The surface we are looking at belongs to CsoR, a copper-sensing transcriptional repressor from Bacillota. The binder, an antibody Fv, covered a helical face where a row of arginines runs beside a patch of small residues. No assay stands behind what follows: every structure and binding outcome was a computed prediction.

Here is the target: MEKGLCDEARARIINRFRRIEGQARGIQRMLAEHQDCREIIGQISALKAAVENAGKAFLIDYVEKCLEEELARGGDYRKTLREALSLLLTSRLS

And the starting design: VH: EVKLLESGPGLVAPSESLSITCTISGFLLTDHDVSWIRQPPGKGLEWLGVITSQGFTFFNSLFKSRLSITRDNSKSQVFLEMDSLQTDDTAMYYCAKFDEDDDKLYWGQGTSVTVSS VL: EIVMTQSPKFMSTSIGDRVNITCKATQNIHELVTWYQQKPGQSPQALIFLADKRNTGVPARFTGSGSGTDFTLTINNVKSEDLADYFCLQTYEYPLTFGSGTKLEIK

Folding the sequences together gives this model.
Amino acid sequence: MEKGLCDEARARIINRFRRIEGQARGIQRMLAEHQDCREIIGQISALKAAVENAGKAFLIDYVEKCLEEELARGGDYRKTLREALSLLLTSRLS
Amino acid sequence: EVKLLESGPGLVAPSESLSITCTISGFLLTDHDVSWIRQPPGKGLEWLGVITSQGFTFFNSLFKSRLSITRDNSKSQVFLEMDSLQTDDTAMYYCAKFDEDDDKLYWGQGTSVTVSS
Amino acid sequence: EIVMTQSPKFMSTSIGDRVNITCKATQNIHELVTWYQQKPGQSPQALIFLADKRNTGVPARFTGSGSGTDFTLTINNVKSEDLADYFCLQTYEYPLTFGSGTKLEIK
Repeated sequence: MEKGLCDEARARIINRFRRIEGQARGIQRMLAEHQDCREIIGQISALKAAVENAGKAFLIDYVEKCLEEELARGGDYRKTLREALSLLLTSRLS
Repeated sequence: EVKLLESGPGLVAPSESLSITCTISGFLLTDHDVSWIRQPPGKGLEWLGVITSQGFTFFNSLFKSRLSITRDNSKSQVFLEMDSLQTDDTAMYYCAKFDEDDDKLYWGQGTSVTVSS
Repeated sequence: EIVMTQSPKFMSTSIGDRVNITCKATQNIHELVTWYQQKPGQSPQALIFLADKRNTGVPARFTGSGSGTDFTLTINNVKSEDLADYFCLQTYEYPLTFGSGTKLEIK
């Protein structure tokens, strides 16, 4: 089993960031068109949430891979799970 | 299993308001965006707007002045309101969940709305 | 906003034929296109997502291709049950935008 995400999981994370890119371009367009400031701030808040959600999705995929590897070795998956959850909680992605 | 079910008035008089409820199951409104889409008879699909997982709304600029989208997360419901209906607002109205993992919309069955005097 | 220009609007074809339906975006949207099939009286059903990935249960005769701005849905060996409307959707940015649709009829 390869270290890191498999190709399918990696592609999903890349696509989330492509949507984040689109949201950022949308904000540039709103600014250039002098759209309402509250709407622009709302879009910025939505972008922040999208980045946080992409990070969470990445960590979830990483944890799943680590757990699969640990189970294949017959190791103690509880320790691996604790370490992954600690990373999520300390990453400030929520 | 993801399900969305639209419930609306069926018939609306011109110049009155439309209210449609989308009841969802199989996912949390706080995890996924929900869009409203309509299809006039014999015509293409029109995206009306979205309420994001974070509760922000975005509207199609052509309809922005007439639309409101709200939700009740505890009841798993999303609400579409549209003001000042005219006969060309006659359409099938759908709610749809956006799935960020596979980049797809999951559609409700739709509810028919006819604007007629 | 991103405009999705879909063609043709109408296609009449014979069983066994190959059909191509195209969508062109006004800017680079990578692979963020979904193709839908809508049979009369039904909700739209996803055929192809992320430009070229076949949705579960979709026959192999449906294929998607393209990236960037130019996208194609290909139906090989058309069958009578393929009578439907087809449309593309971009999910790169809000507002989400649809192609104008293609009505496929079987002669």

Numbering runs sequentially along each chain, rather than by an antibody scheme. Binder residues carry VH or VL; the rest are the target's.

At the start, CDR-H3 acids paired with R16 and R19, CDR-H2 lay across G42 through A49, and the VL loops reached from N15 to R29.

The first trial combined VH F56D in CDR-H2 with VL H30Y in CDR-L1, and the predictions suggested a more potent binder. The aspartate kept the phenylalanine's contact with S45 but left G42. The tyrosine, like the histidine, touched R18 and hydrogen-bonded to E21, and now also rested against E21. Nearby, VH S53 gained a hydrogen bond to N53. Neither edit could claim the credit alone, and both were carried forward.

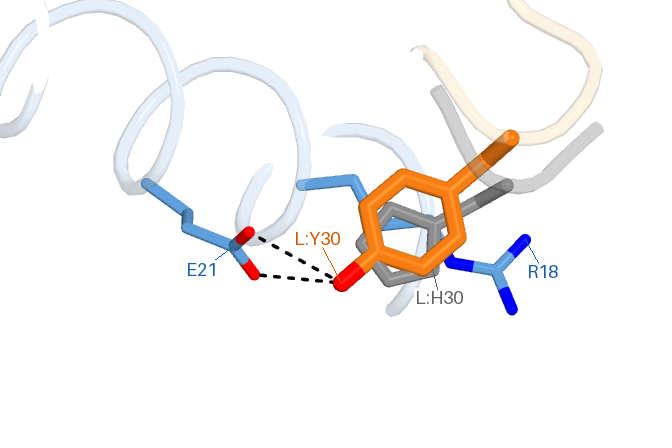
VL H30Y beside R18 and E21, with the old side chain gray, the new one orange and target residues blue. These views use one predicted model apiece and draw its polar contacts as dashes; the discussion ignores those that don't recur across predictions.

With VH T52D and VH S53Y made together in CDR-H2, the binder was predicted to bind worse. The threonine had sat against A46, which the aspartate only grazed. The tyrosine leaned on A49 but gave up the serine's hydrogen bond to N53. Charge or bulk may have suited this alanine-rich patch poorly.

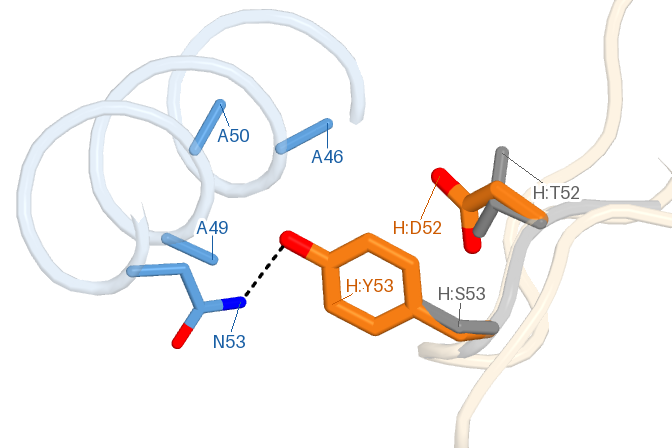
VH T52D and VH S53Y near A46, A49, A50 and N53, with the old binder laid onto the new pose.

Under VH D103M, in CDR-H3, the modelled interaction was favoured. The aspartate's salt bridge to R19 gave way to methionine lying against N15 and R19, while VH E100 took up a salt bridge to R19 and a hydrogen bond to N53. Arginine offers a hydrocarbon stem as well as a charge, and this arrangement plausibly used both. The methionine stayed.

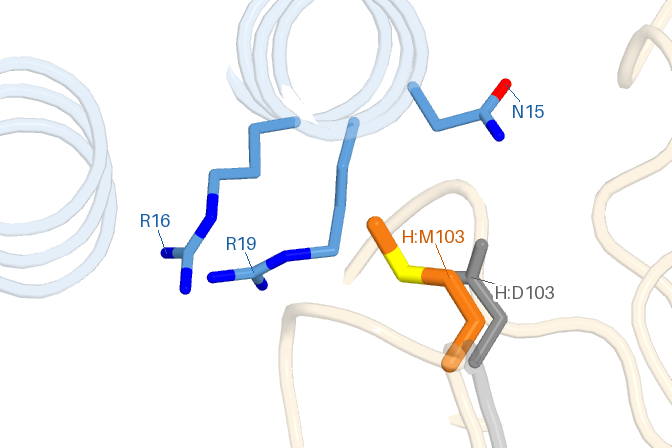
VH D103M with N15, R16 and R19.

The predicted affinity of VH D56H came out behind the best design so far. Histidine kept the contact with S45 and even added a hydrogen bond, but VH S53 lost its bond to N53 and VH E100 its packing against R19. The larger ring may have unsettled the surrounding fit.

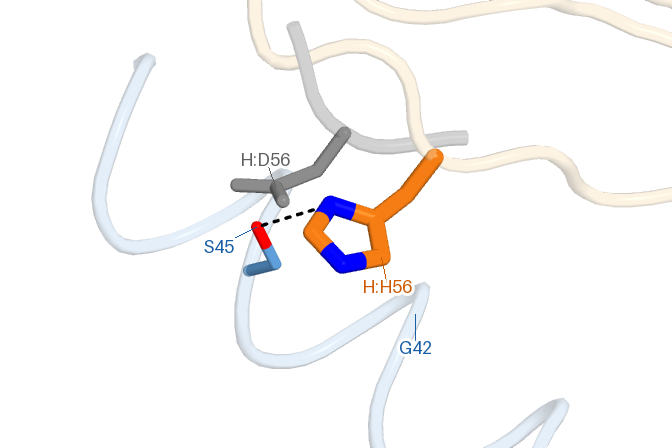
VH D56H with G42 and S45.

For VL Y92R, in CDR-L3, the computed outcome was a loss. Tyrosine had spread over R18, E21 and G22, hydrogen-bonding to E21. Arginine formed a salt bridge with E21 and bonded to the R18 backbone, but put positive charge near R25. That repulsion, or the missing ring, probably outweighed the new ion pair.

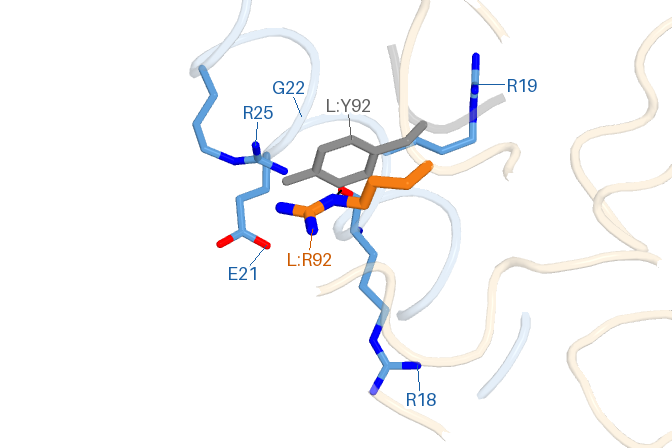
VL Y92R among R18, R19, E21, G22 and R25.

Computationally, VH Q54D bound comparably to the best design so far. Both CDR-H2 side chains touched A49. Aspartate traded the hydrogen bond to E52 for a salt bridge with K48, while bringing like charge close to E52. Those effects may have cancelled, and the glutamine remained.

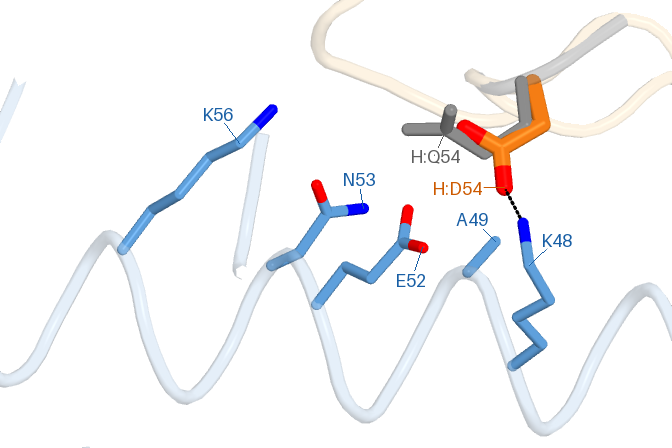
VH Q54D with K48, A49, E52, N53 and K56.

VH F58W, also in CDR-H2, was predicted to make the binder less potent. Phenylalanine had nestled against M30, G42 and Q43; tryptophan held only Q43. VH T52 and VH D56 also came away from the target, suggesting that the bigger ring displaced the loop.

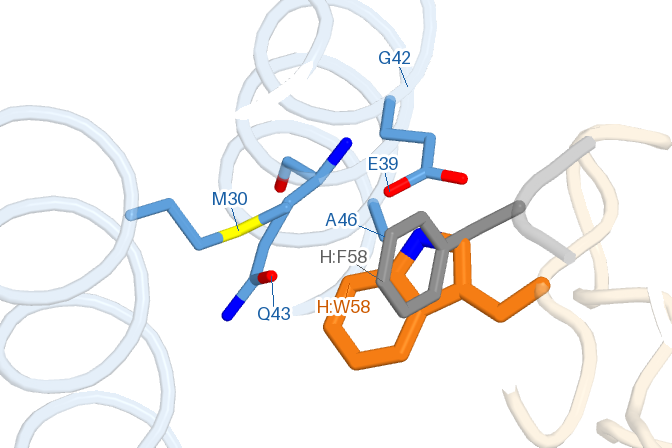
VH F58W with M30, E39, G42, Q43 and A46.

With VL Y30D, the binder was expected to bind worse. Aspartate still touched R18, but where tyrosine had hydrogen-bonded to E21, one acid now faced another. VL Y92 lost its hold on E21 too, so repulsion was a likely cause.

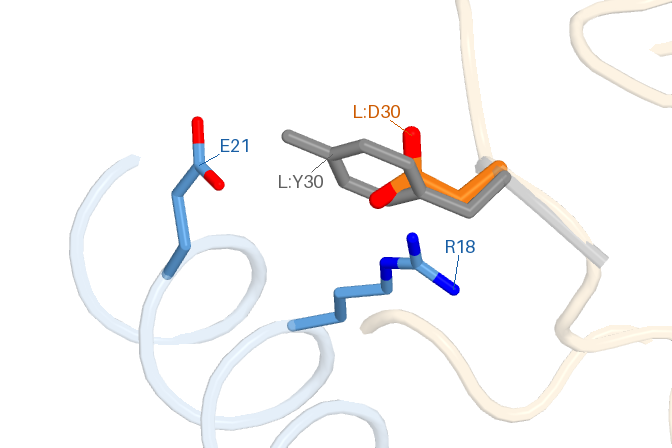
VL Y30D beside R18 and E21.

Under VL E93Q, in CDR-L3, the predicted interaction was favoured. Glutamine gave up the salt bridge with R29, stayed against G22 and added a hydrogen bond to that glycine's backbone. An amide can donate such a bond where a carboxylate cannot, and it may have been worth more than an exposed ion pair. This edit joined the best design so far.

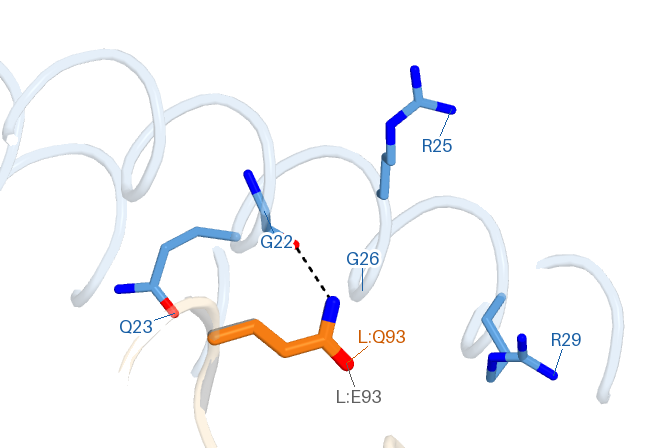
VL E93Q with G22, Q23, R25, G26 and R29.

The modelled affinity of VH F58G with VH F98N came out behind. Glycine left M30 and G42 and scarcely reached Q43. In CDR-H3, asparagine made no lasting target contact where phenylalanine had lain against R19. Losing either ring could have been responsible.

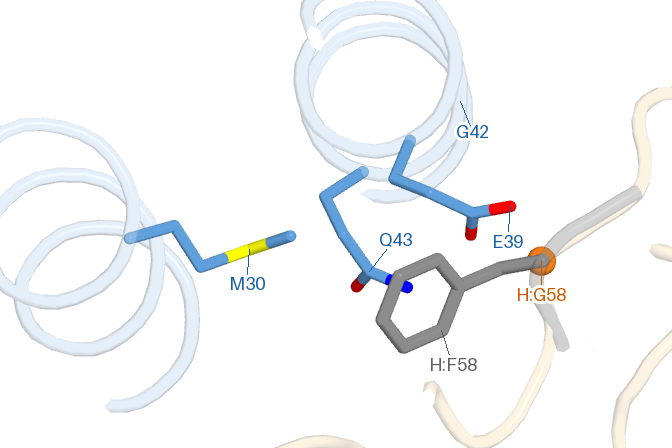
VH F58G with M30, E39, G42 and Q43.

For VH D56F, which restored the starting residue, the predicted outcome was a loss. Both side chains touched S45, and contacts elsewhere were actually gained, so the contacts did not explain it. Still, aspartate had now outperformed both rings tried here, suggesting that it contributed in the first trial.

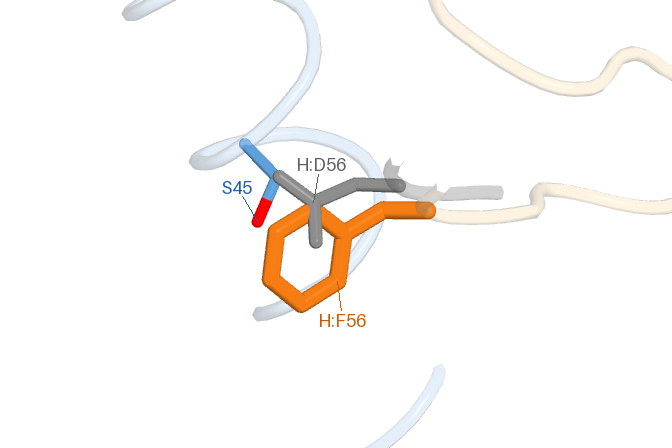
VH D56F beside S45.

Computationally, VH F58Y with VL Y92G bound unfavourably compared with the best design so far. The new tyrosine reached E39 and hydrogen-bonded to Q43, but left M30. The glycine gave up hydrogen bonds to E21 and R25 and packing against R18 and G22, while VL L32 slipped from N15 and R18. The VL losses looked the likelier cause, though the edits were not separated.

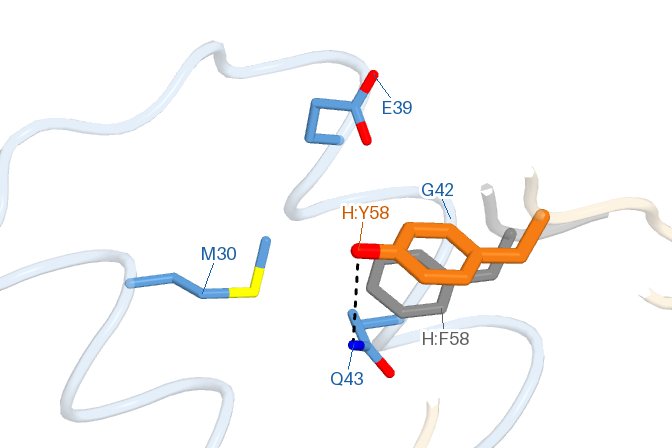
VH F58Y with M30, E39, G42 and Q43.

VL Y30H with VL L32F, both in CDR-L1, was predicted to make the binder far less potent. Histidine kept R18 but lost E21. Phenylalanine touched N15, R18 and R19 as leucine had, yet VL Y92 came off R18 and VH E100 stopped packing against R19. Crowding by the ring, the lost E21 bond, or both could have been at work.

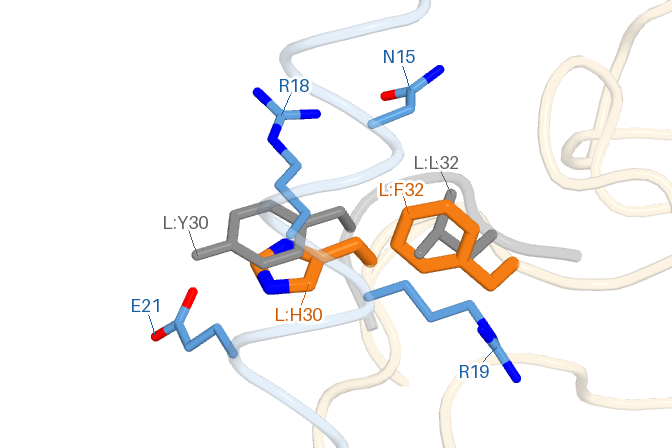
VL L32F and VL Y30H with N15, R18, R19 and E21.

With VL Y92W, the binder was expected to bind about equally well. Tryptophan lost the hydrogen bonds to E21 and R25, but bonded to the R18 backbone and lay over G22 and R25. Set beside arginine and glycine, this suggested that a broad aromatic face mattered more than the hydroxyl. Tyrosine was retained.

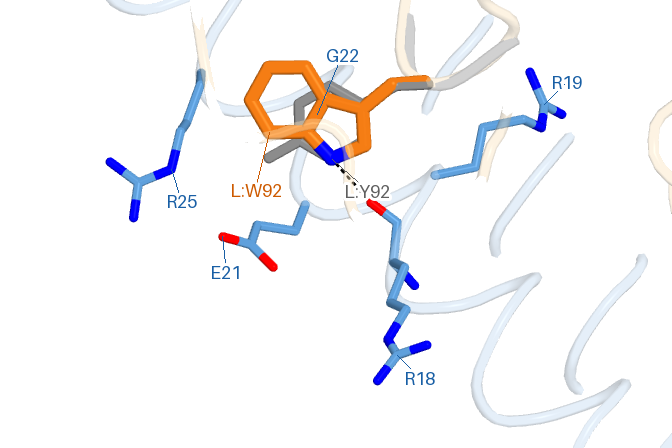
VL Y92W among R18, R19, E21, G22 and R25.

Under VL L50N, in CDR-L2, the modelled interaction was essentially unaffected. Leucine and asparagine each only brushed N15, so there was probably little to gain or lose. The leucine stayed.

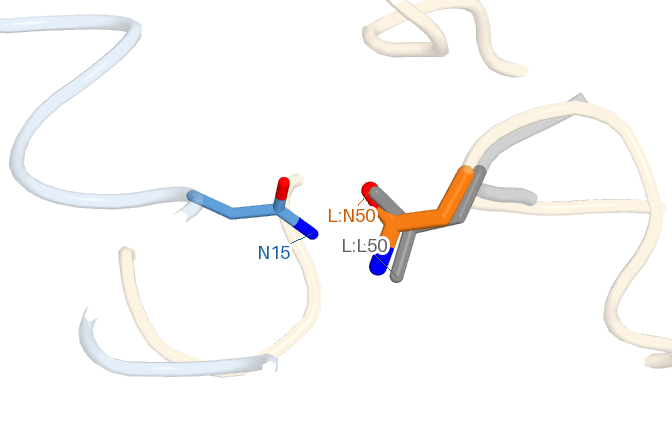
VL L50N beside N15.

The predicted affinity of VL L32I came out far behind. Leucine had fitted against N15, R18 and R19, whereas isoleucine hardly met them, and VL Y92 lost its bond to E21. The two are isomers, so shape was the likely reason: isoleucine branches closer to the backbone.

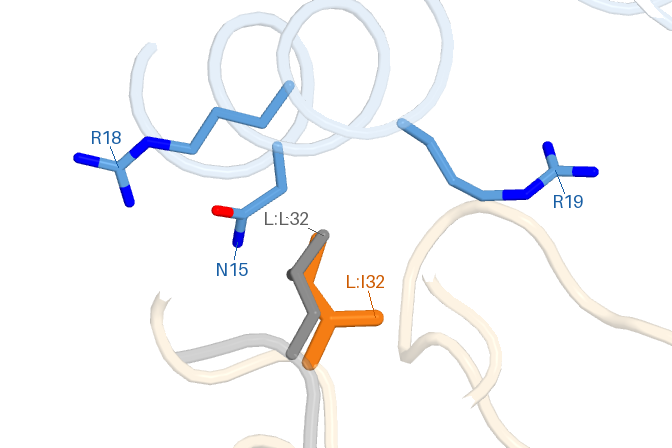
VL L32I with N15, R18 and R19.

That left the best design overall carrying VH F56D, VH D103M, VL H30Y and VL E93Q. It was predicted to bind far better than the start, with moderate confidence in the modelled interface.

Here is its sequence: VH: EVKLLESGPGLVAPSESLSITCTISGFLLTDHDVSWIRQPPGKGLEWLGVITSQGDTFFNSLFKSRLSITRDNSKSQVFLEMDSLQTDDTAMYYCAKFDEDDMKLYWGQGTSVTVSS VL: EIVMTQSPKFMSTSIGDRVNITCKATQNIYELVTWYQQKPGQSPQALIFLADKRNTGVPARFTGSGSGTDFTLTINNVKSEDLADYFCLQTYQYPLTFGSGTKLEIK

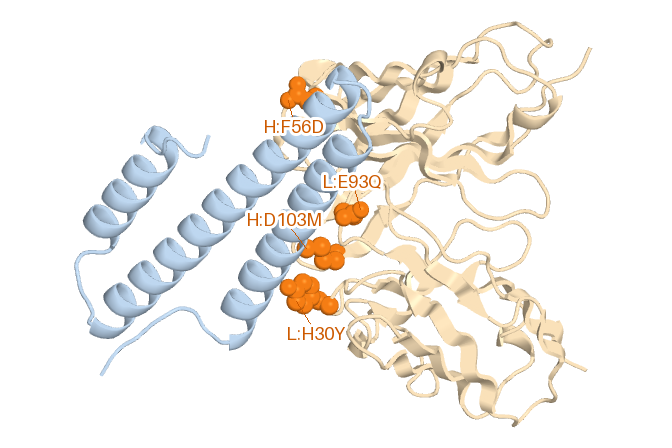
The whole final complex, target pale blue and binder pale orange, with side chains that differ from the start as orange spheres.

So what did this target want? Along N15, R18 and R19, the predictions favoured well-fitted hydrophobic side chains: leucine at VL 32 above all, and methionine at VH 103. VH F98 lay alongside, and VH E100, VH D101 and VL E31 paired with the arginines, though none of these was tested alone. Around E21 and G22, the predictions favoured tyrosine at VL 30, tyrosine or tryptophan at VL 92, and a neutral amide at VL 93. In CDR-H2, they favoured phenylalanine at VH 58 against M30, aspartate at VH 56, and keeping the small polar pair at VH 52 and 53. VH 54 and VL 50 tolerated the substitutions tried.

The predictions argued against an acid facing E21, a base beside R25, rings at VH 56, a bulkier ring at VH 58, and reshaping the leucine at VL 32. Even on this arginine-rich surface, they twice preferred a neutral side chain to an acid that already had a salt bridge.